# Problems in Binding an Acidic, Partly Greasy Surface

How can a small helical protein hold a surface where carboxylates sit beside exposed nonpolar side chains? The acids call for positive charge or hydrogen bonds, the nonpolar patches call for contact area, and one side chain may have to serve both. The target is glycine cleavage system H protein, which carries reaction intermediates between enzymes on a lipoyl arm.

The binding effects below are computed from modeled structures, as the structures themselves are, and no experiment has tested them.

Target sequence: MRSASQPSSLPTIPRRADPKETTVYPDDLKYTTEHEWVRSPGEAEGSVRIGITHFAQDALGDIVYVSLPSVGDQVTAGDTCGELESTKSVSDIYAPLTGEVVARNDALDATPELVNNDPYAAGWLFEIVPADAGAVDGLLDSATYQSGLEG

Starting binder, the first template: DNYHSEEEIIEELERILMLVRSGAAPPEKLLKKLRRIYLPLKKMPNANEAKKFFYEVYKLAYEARKAQQ

Predicted structure:
């Protein structure tokens, strides 16, 4: 998912809402400007889990097909590695980190609407083992991601 | 959304599948038609056969488009 912009070197953002009101963008995840989330750790050893945010699935509409990388593929941060097709549009999936794909969500073959209905859990897309285990710490926290959604 | 039954959707999916397999229509046109069929299919209770078939046909049309790129 492409985004309009990503500011850098932003000052610390004041707390905007209590945690129960921000479950739309969970505080325990990292995010990209391409509207992907990253959960660390993932289920596979050494992995992180990747999906799209509430904002992205809402903007795309009903997901009808998901093209994911294959287990064993190498992906590079910022490169396209898959596609989401909705009733409204086609959008690329960008790798949030460089690494090797170690799992993919095969439930999406029969039930791609999980991406819409449960984007942070059952609607996950794939897992990678990052080439640099520390790279996840450079991604956006929830507050910073949310501040970039203005407009 | 002019579909009133699972059978009507399955019949349309069968026609689209024939077009995918024969190459008689551009895959992008067929994918757009499939996306329009999805809305009534999504709203239809107990349409598991049509839903499963929809995703199979969609995959084949997607692969046909990809082969032309």
């Amino acid at each position: 998912m492409r985004s309009a912009s990503q500011p850098s070197s932003l000052p610390t953002i004041p707390r905007r809402a209590d945690p129960k009101e921000t479950t739309v963008y969970p505080d325990d995840l990292k995010y990209t400007t391409e509207h992907e989330w990253v959960r660390s750790p993932g289920e596979a050893e050494g992995s992180v889990r990747i999906g799209i945010t509430h904002f992205a699935q809402d903007a795309l509409g009903d997901i009808v097909y998901v093209s994911l990388p294959s287990v064993g593929d190498q992906v590079t941060a910022g490169d396209t590695c898959g596609e989401l097709e909705s009733t409204k549009s086609v959008s690329d999936i960008y790798a949030p980190l460089t690494g090797e794909v170690v799992a993919r969500n095969d439930a999406l073959d029969a039930t791609p609407e999980l991406v819409n209905n449960d984007p942070y859990a059952a609607g996950w897309l794939f897992e990678i083992v990052p080439a640099d285990a520390g790279a996840v710490d450079g991604l956006l926290d929830s507050a910073t991601y949310q501040s970039g959604l203005e407009g | 959304d002019n579909y009133h039954s699972e059978e009507e959707i399955i019949e349309e999916l069968e026609r689209i599948l024939m077009l995918v397999r024969s190459g008689a229509a551009p895959p992008e046109k067929l994918l757009k038609k499939l996306r329009r069929i999805y809305l009534p299919l999504k709203k239809m209770p107990n349409a598991n056969e049509a839903k499963k078939f929809f995703y199979e046909v969609y995959k084949l049309a997607y692969e046909a488009r990809k082969a032309q790129q």

The target's acids here are D62, E83, E85, D109 and E113. Between them lie V64, Y65, S67, S86, T87, A110 and P112. The binder faces them with helix 2 and helix 3. Each mutant is compared with the current template, which changes only when a mutant is predicted to do better.

## Helices 2 and 3 across the site

Q: Y38→R/K51→E/Y55→T/R65→S changes one residue on helix 2 and three on helix 3. What happens when charge and size shift at all four?

A: The mutant is much less likely to bind, by the model, so the template stays. There, Y38 packs on the target's D62, V64 and T87, and Y55 packs on V64, A110 and P112 while hydrogen-bonding to E113. K51 and R65 form salt bridges with E113 and E85. The mutant no longer settles dependably on the site. One likely factor is E51, which would put negative charge near E113, but the four effects cannot be separated.

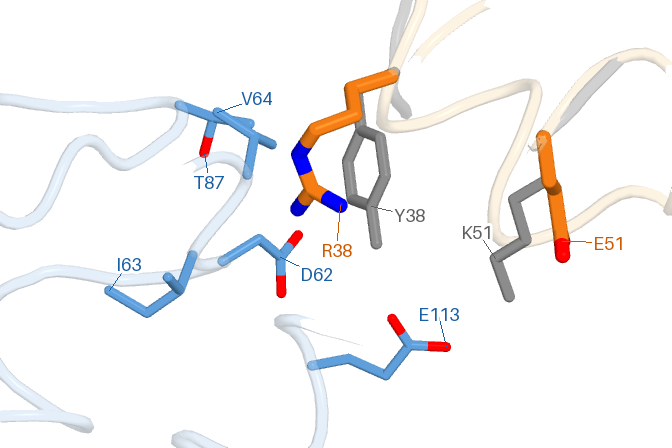
Close-up of Y38→R and K51→E laid onto the earlier design's pose, with old side chains gray, new ones orange, and target residues D62, I63, V64, T87 and E113 blue. Each close-up shows one of several predicted models, with close polar atoms joined by dashes; a bond that most other predictions lack is treated as absent in the text.

## Helix 3 positions clear of the target

Q: E56→A/L60→E removes a charge at one helix 3 position and adds one at another. Does the target notice?

A: This mutant is more likely to bind, by the model, and both mutations enter the template. Neither residue has a steady target contact before or after, so the contacts do not explain the gain.

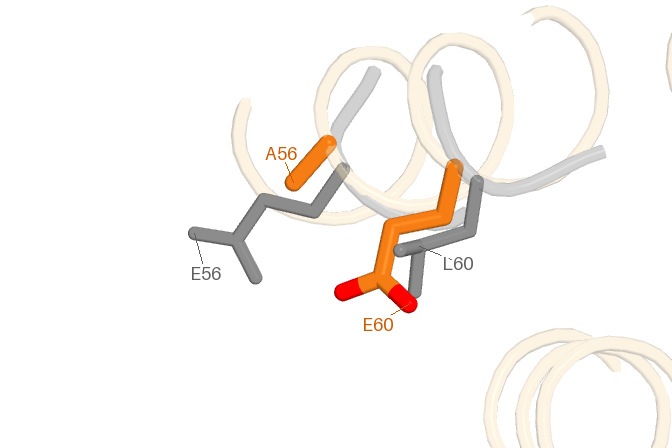
Close-up of E56→A and L60→E, with no target residue close enough to be drawn.

## E85 and its neighbors

Q: R35→K/R65→F keeps the positive charge on helix 2 but swaps the one on helix 3 for an aromatic ring. Is that a fair trade?

A: It is predicted to bind far more weakly, and the template is kept. R35 and R65 both form salt bridges with the target's E85. K35 still packs on T87 but loses its salt bridge, and F65 finds no steady contact. K51's salt bridge with E113 and Y62's packing on S67 also disappear. Leaving E85 without a charged partner probably hurts, though either mutation could be the main cause.

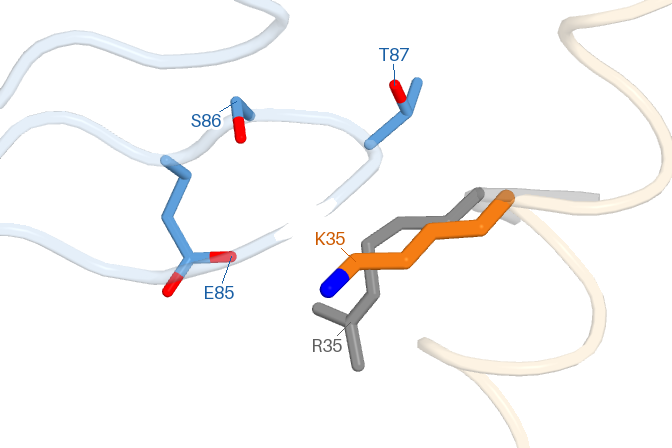
Close-up of R35→K with target residues E85, S86 and T87.

Q: R35→T/Y58→H shortens a helix 2 side chain and replaces a helix 3 tyrosine with a smaller ring. Can the site absorb both?

A: Not according to the model, which makes this mutant much less likely to bind; the template is unchanged. Y58 packs on the target's V64, Y65 and E85 and hydrogen-bonds to E85, the same acid that R35 pairs with. With both replaced, the modeled placement becomes unreliable. Threonine cannot supply arginine's charge, a plausible part of the loss.

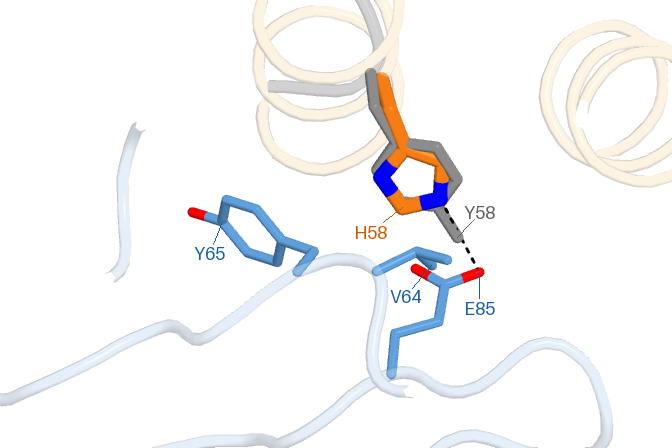
Close-up of Y58→H with target residues V64, Y65 and E85.

## From D62 to Y65

Q: Y38→F/K59→L keeps much of each side chain's bulk but removes a hydroxyl and a charge. Is shape enough?

A: The mutant is predicted to bind far more weakly, and the template holds. Yet F38 still packs on D62, V64 and T87, and L59 still packs on Y65. Y62 even gains packing on E83, while K51 loses its salt bridge with E113. The retained contacts do not account for so large a drop; losing polar character beside an acidic surface may contribute.

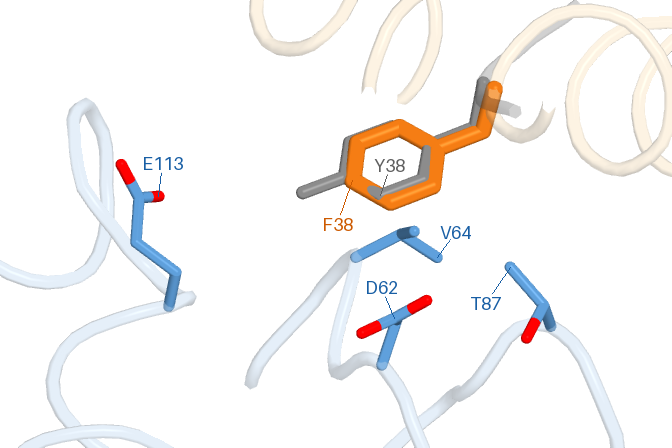
Close-up of Y38→F with target residues D62, V64, T87 and E113.

Q: Y58→N/K59→Y moves the aromatic ring one position along helix 3. Does a tyrosine next door do the same job?

A: Apparently not: the mutant is much less likely to bind, by the model, and the template remains. Y58 had covered V64, Y65 and E85, while K59 packed on Y65. Neither new residue has a dependable placement. Asparagine offers much less surface than tyrosine, which probably matters, though the change at K59 is not isolated.

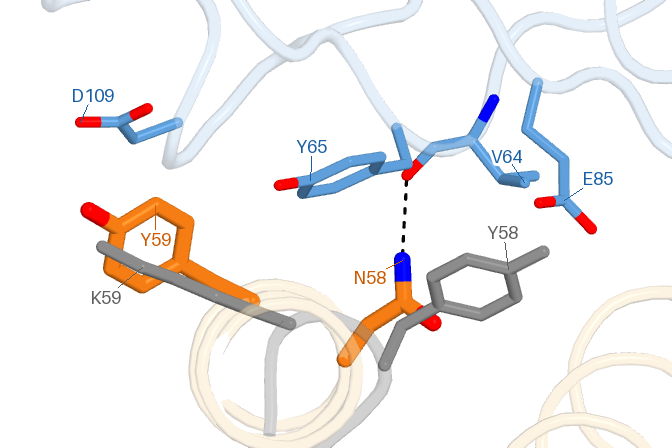
Close-up of Y58→N and K59→Y with target residues V64, Y65, E85 and D109.

## The acidic edges: D62, E113 and E83

Q: Y38→E/Y55→H puts an acid on helix 2 and a smaller ring on helix 3. How do they suit their surroundings?

A: Poorly, in the prediction: binding is far weaker, and neither mutation is kept. Y38 sits against the target's D62, V64 and T87, and Y55 against V64, A110, P112 and E113. The model loses a trustworthy arrangement for the mutant. An acid at 38 would likely be repelled by D62, but Y55→H may share the blame.

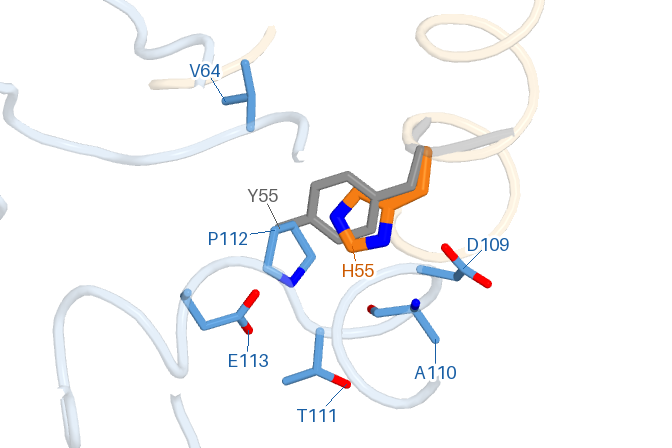
Close-up of Y55→H laid onto the earlier design's pose, with target residues V64, D109, A110, T111, P112 and E113.

Q: R35→I/Y55→E exchanges a charge for a nonpolar side chain on helix 2 and a ring for an acid on helix 3. What is the net effect?

A: The mutant is much less likely to bind, by the model, and the template stands. R35 had paired with E85 and packed on T87; Y55 had combined nonpolar packing with a hydrogen bond to E113. No reliable new contacts replace these. E55 would bring like charge toward E113, a reasonable suspect but not an isolated one.

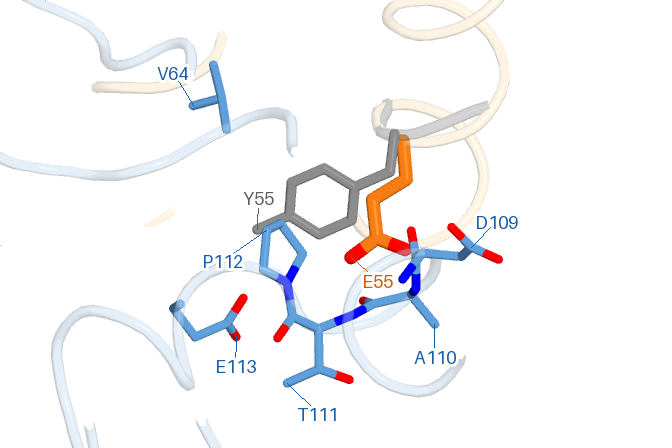
Close-up of Y55→E laid onto the earlier design's pose, with target residues V64, D109, A110, T111, P112 and E113.

Q: K51→A/Y62→E removes a positive charge from helix 3 and adds a negative one further along. Can the helix still hold?

A: It is predicted to bind far more weakly, so the template is retained. K51's partner is E113. Y62 packs on Y65, S67 and E85 and hydrogen-bonds to E83. The mutant's placement is too uncertain to read new contacts. E62 would probably face repulsion from E83 and E85, with the loss of K51 as a second possible cause.

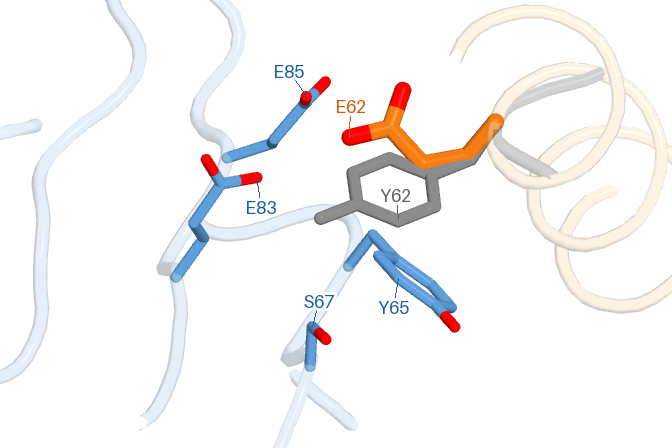
Close-up of Y62→E laid onto the earlier design's pose, with target residues Y65, S67, E83 and E85.

Q: R35→Q/Y62→A leaves a polar but uncharged residue on helix 2 and a very small one on helix 3. How much is lost?

A: Overall, almost nothing: predicted binding is about level, and the template is not replaced. Q35 makes only a slight contact with E85, and A62 keeps just the packing on Y65. K42's packing on D62 and K51's salt bridge with E113 go too. In return, Y38 hydrogen-bonds to D62, K59 packs on D109, and K66 hydrogen-bonds to S67. These new contacts may offset the losses.

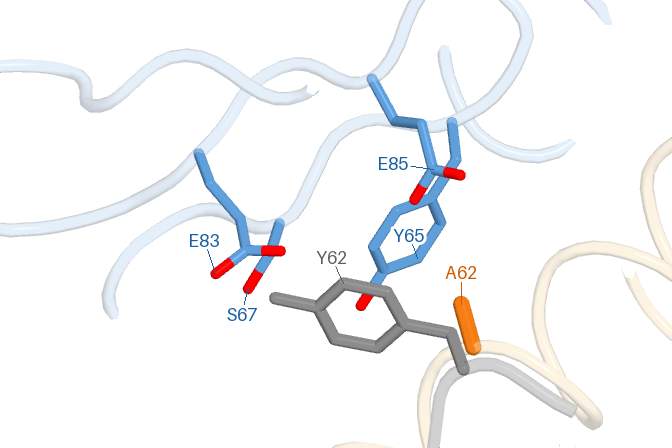
Close-up of Y62→A with target residues Y65, S67, E83 and E85.

## Along helix 3, from E113 to E85

Q: K51→E/F54→Y/Y55→P/R65→A alters charge, polarity and backbone freedom along helix 3. Can the helix tolerate this?

A: The model says it is much less likely to bind, and the template survives intact. The old contacts were K51 with E113, F54 on V64, Y55 on V64, A110, P112 and E113, and R65 with E85. None can be placed with assurance in the mutant. Proline commonly disrupts helices, so P55 may do damage beyond its lost contacts, but four mutations came together.

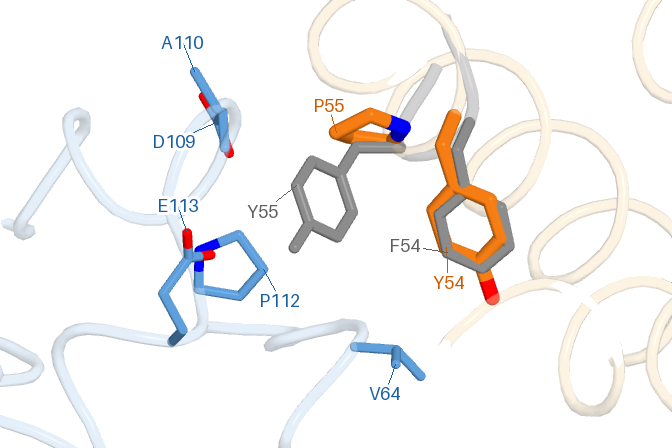
Close-up of Y55→P and F54→Y laid onto the earlier design's pose, with target residues V64, D109, A110, P112 and E113.

Q: R35→K/Y62→W/E63→R/R65→L keeps charge on helix 2, enlarges a ring on helix 3, and alters two more residues there. Does the larger ring pay off?

A: The mutant as a whole is less likely to bind, by the model, and the template stays. K35 keeps the E85 salt bridge and T87 packing, and adds a hydrogen bond to the backbone of S86. W62 keeps Y62's contacts and adds a hydrogen bond to E85. E63's faint touch on Y65 vanishes, and L65 loses R65's salt bridge with E85. That lost charge pairing is the clearest deficit, though not a proven cause.

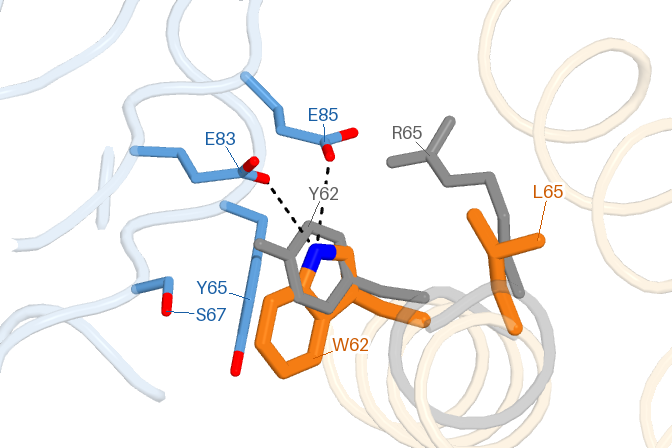
Close-up of Y62→W and R65→L with target residues Y65, S67, E83 and E85.

## V64 and the A110–P112 stretch

Q: Y55→H/Y58→L replaces two helix 3 tyrosines, one with a smaller ring and one with a nonpolar chain. Will they still cover the surface?

A: Predicted binding is far weaker, and both tyrosines remain in the template. Both pack on V64; Y55 also reaches A110, P112 and E113, and Y58 reaches Y65 and E85. The mutant has no dependable placement. Leucine is nonpolar but cannot hydrogen-bond to E85 through its side chain, which may explain part of the loss.

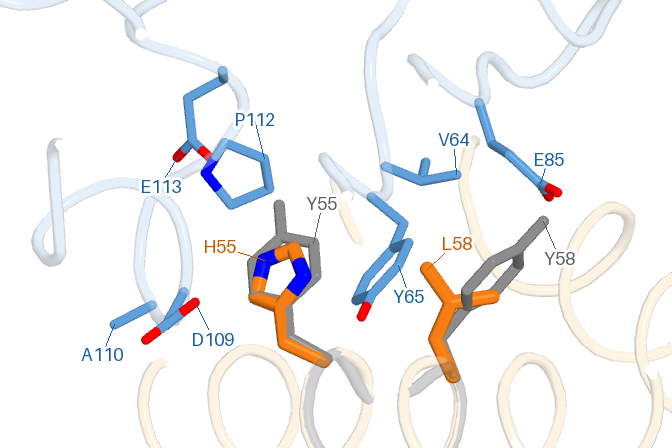
Close-up of Y55→H and Y58→L laid onto the earlier design's pose, with target residues V64, Y65, E85, D109, A110, P112 and E113.

## The binder's loop and helix supports

Q: A24→G/F53→L trims a loop residue and replaces a helix 3 ring with a smaller nonpolar chain. Can such changes matter?

A: They do in the prediction: the mutant is more likely to bind, and both mutations join the template. Neither position has a steady target contact before or after. The contacts therefore give no reason for the gain.

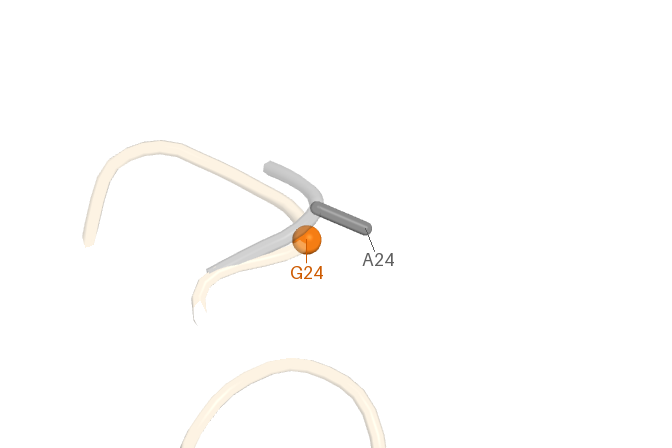
Close-up of A24→G, with no target residue close enough to be drawn.

Q: M18→D/K32→E/I37→L/E63→I touches all three helices, adding two acids and removing one. What does the new template make of it?

A: This mutant is predicted to bind more tightly, and all four mutations are carried forward. Only E63 had touched the target, lightly at Y65, and I63 has no steady contact. The interface does not explain the improvement, nor show which mutation supplies it.

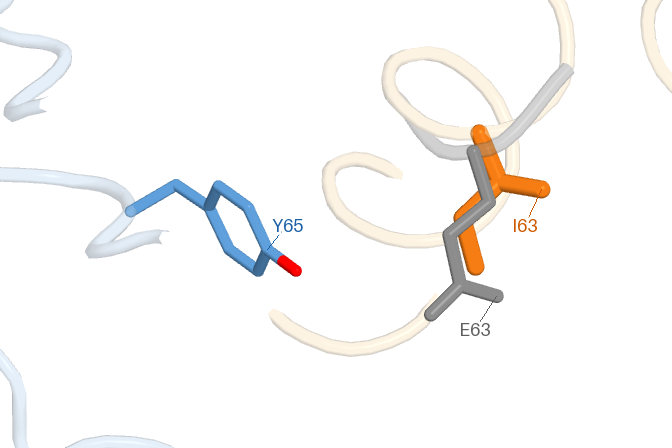
Close-up of E63→I with target residue Y65.

## V64, Y65 and T87

Q: K42→Q/Y55→K/Y58→I/K59→T removes two positive charges, adds one elsewhere, and takes away two rings. Can charge stand in for aromatic surface?

A: The mutant is much less likely to bind, by the model, so the template is unchanged. K42 had packed on and paired with D62, Y55 and Y58 had covered V64 and its surroundings, and K59 had packed on Y65. The mutant has no trustworthy placement. K55 could suit E113's charge, but it lacks the aromatic surface of tyrosine, a likely handicap among four joint changes.

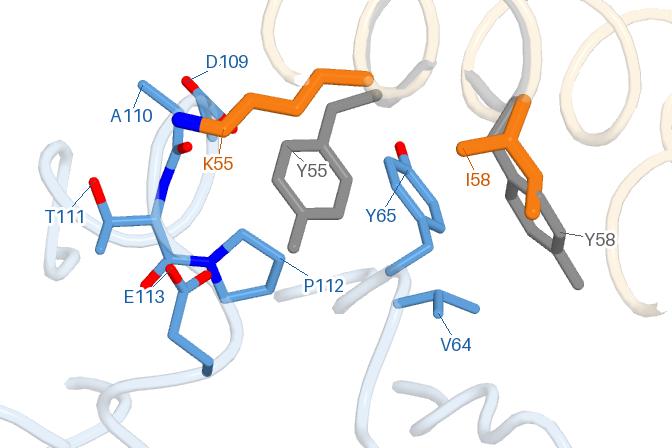
Close-up of Y55→K and Y58→I laid onto the earlier design's pose, with target residues V64, Y65, D109, A110, T111, P112 and E113.

Q: R35→L/K52→A replaces two positive residues, one on each target-facing helix, with nonpolar ones. Does the acidic site object?

A: Hardly: predicted binding is essentially unchanged, and the template keeps its place. L35 only grazes V64 and T87, losing the E85 salt bridge. K52 has no steady contact in either form. K42's packing on D62, K51's salt bridge and Y55's packing on A110 are also lost, while Y38 gains a hydrogen bond to D62. That gain may partly compensate.

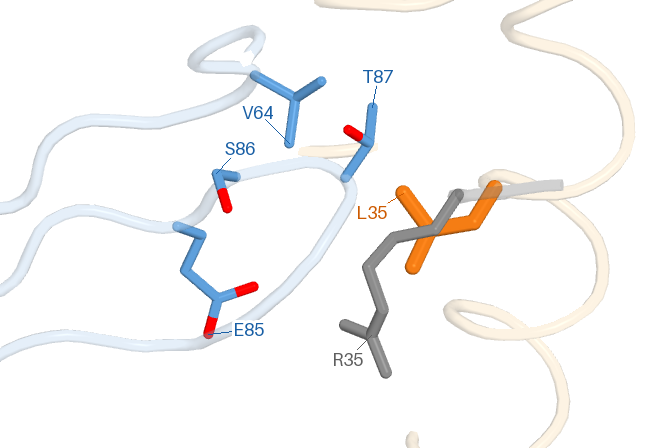
Close-up of R35→L with target residues V64, E85, S86 and T87.

## The complete interface

The overall best design is the last template, carrying E56→A/L60→E, A24→G/F53→L and M18→D/K32→E/I37→L/E63→I. It is much more likely to bind than the starting design, by the model. Its main interface contacts are those of the start, plus a hydrogen bond from Y62 to S67.

Final binder sequence: DNYHSEEEIIEELERILDLVRSGGAPPEKLLEKLRRLYLPLKKMPNANEAKKLFYAVYKEAYIARKAQQ

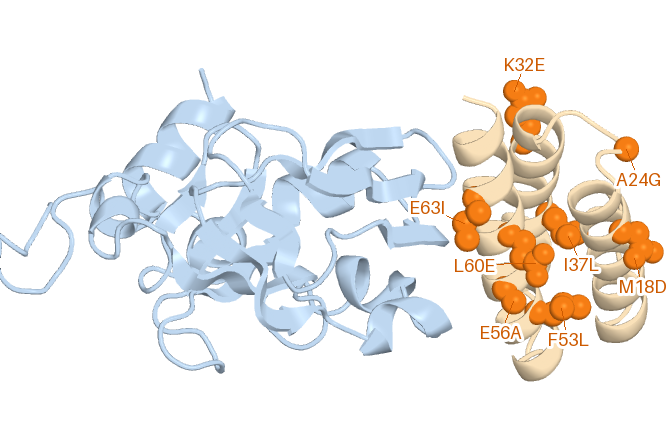
The whole final complex, with the target pale blue, the binder pale orange, and side chains that differ from the start shown as orange spheres.

## What this target wants from a binder

The predictions favor keeping tyrosine at 38, 55 and 58. These side chains combine aromatic surface for V64 and its neighbors with polar groups suited to nearby acids. Every replacement tried there accompanies a large predicted loss, but always alongside other mutations, so no single tyrosine is proven essential.

Positive charge at 65, facing E85, also looks worth keeping: every mutant without it does worse, again in combination. Lysine at 59 is a similar, equally unisolated case. K42 suits D62 and F54 suits V64, but each is tested only once, within a larger change.

Position 35 is more forgiving. Arginine fits E85, yet glutamine and leucine each appear in a mutant with little predicted change. Position 62 tolerates alanine in one such mutant, so its tyrosine contacts may be partly replaceable. K51's salt bridge with E113 is lost in both of those near-neutral mutants, so it seems helpful at most, not indispensable.

The predictions advise against acids facing D62, E83, E85 or E113, and against proline within helix 3. They also favor looking beyond the interface: every gain here comes from mutations with little or no target contact, for reasons the contacts leave open.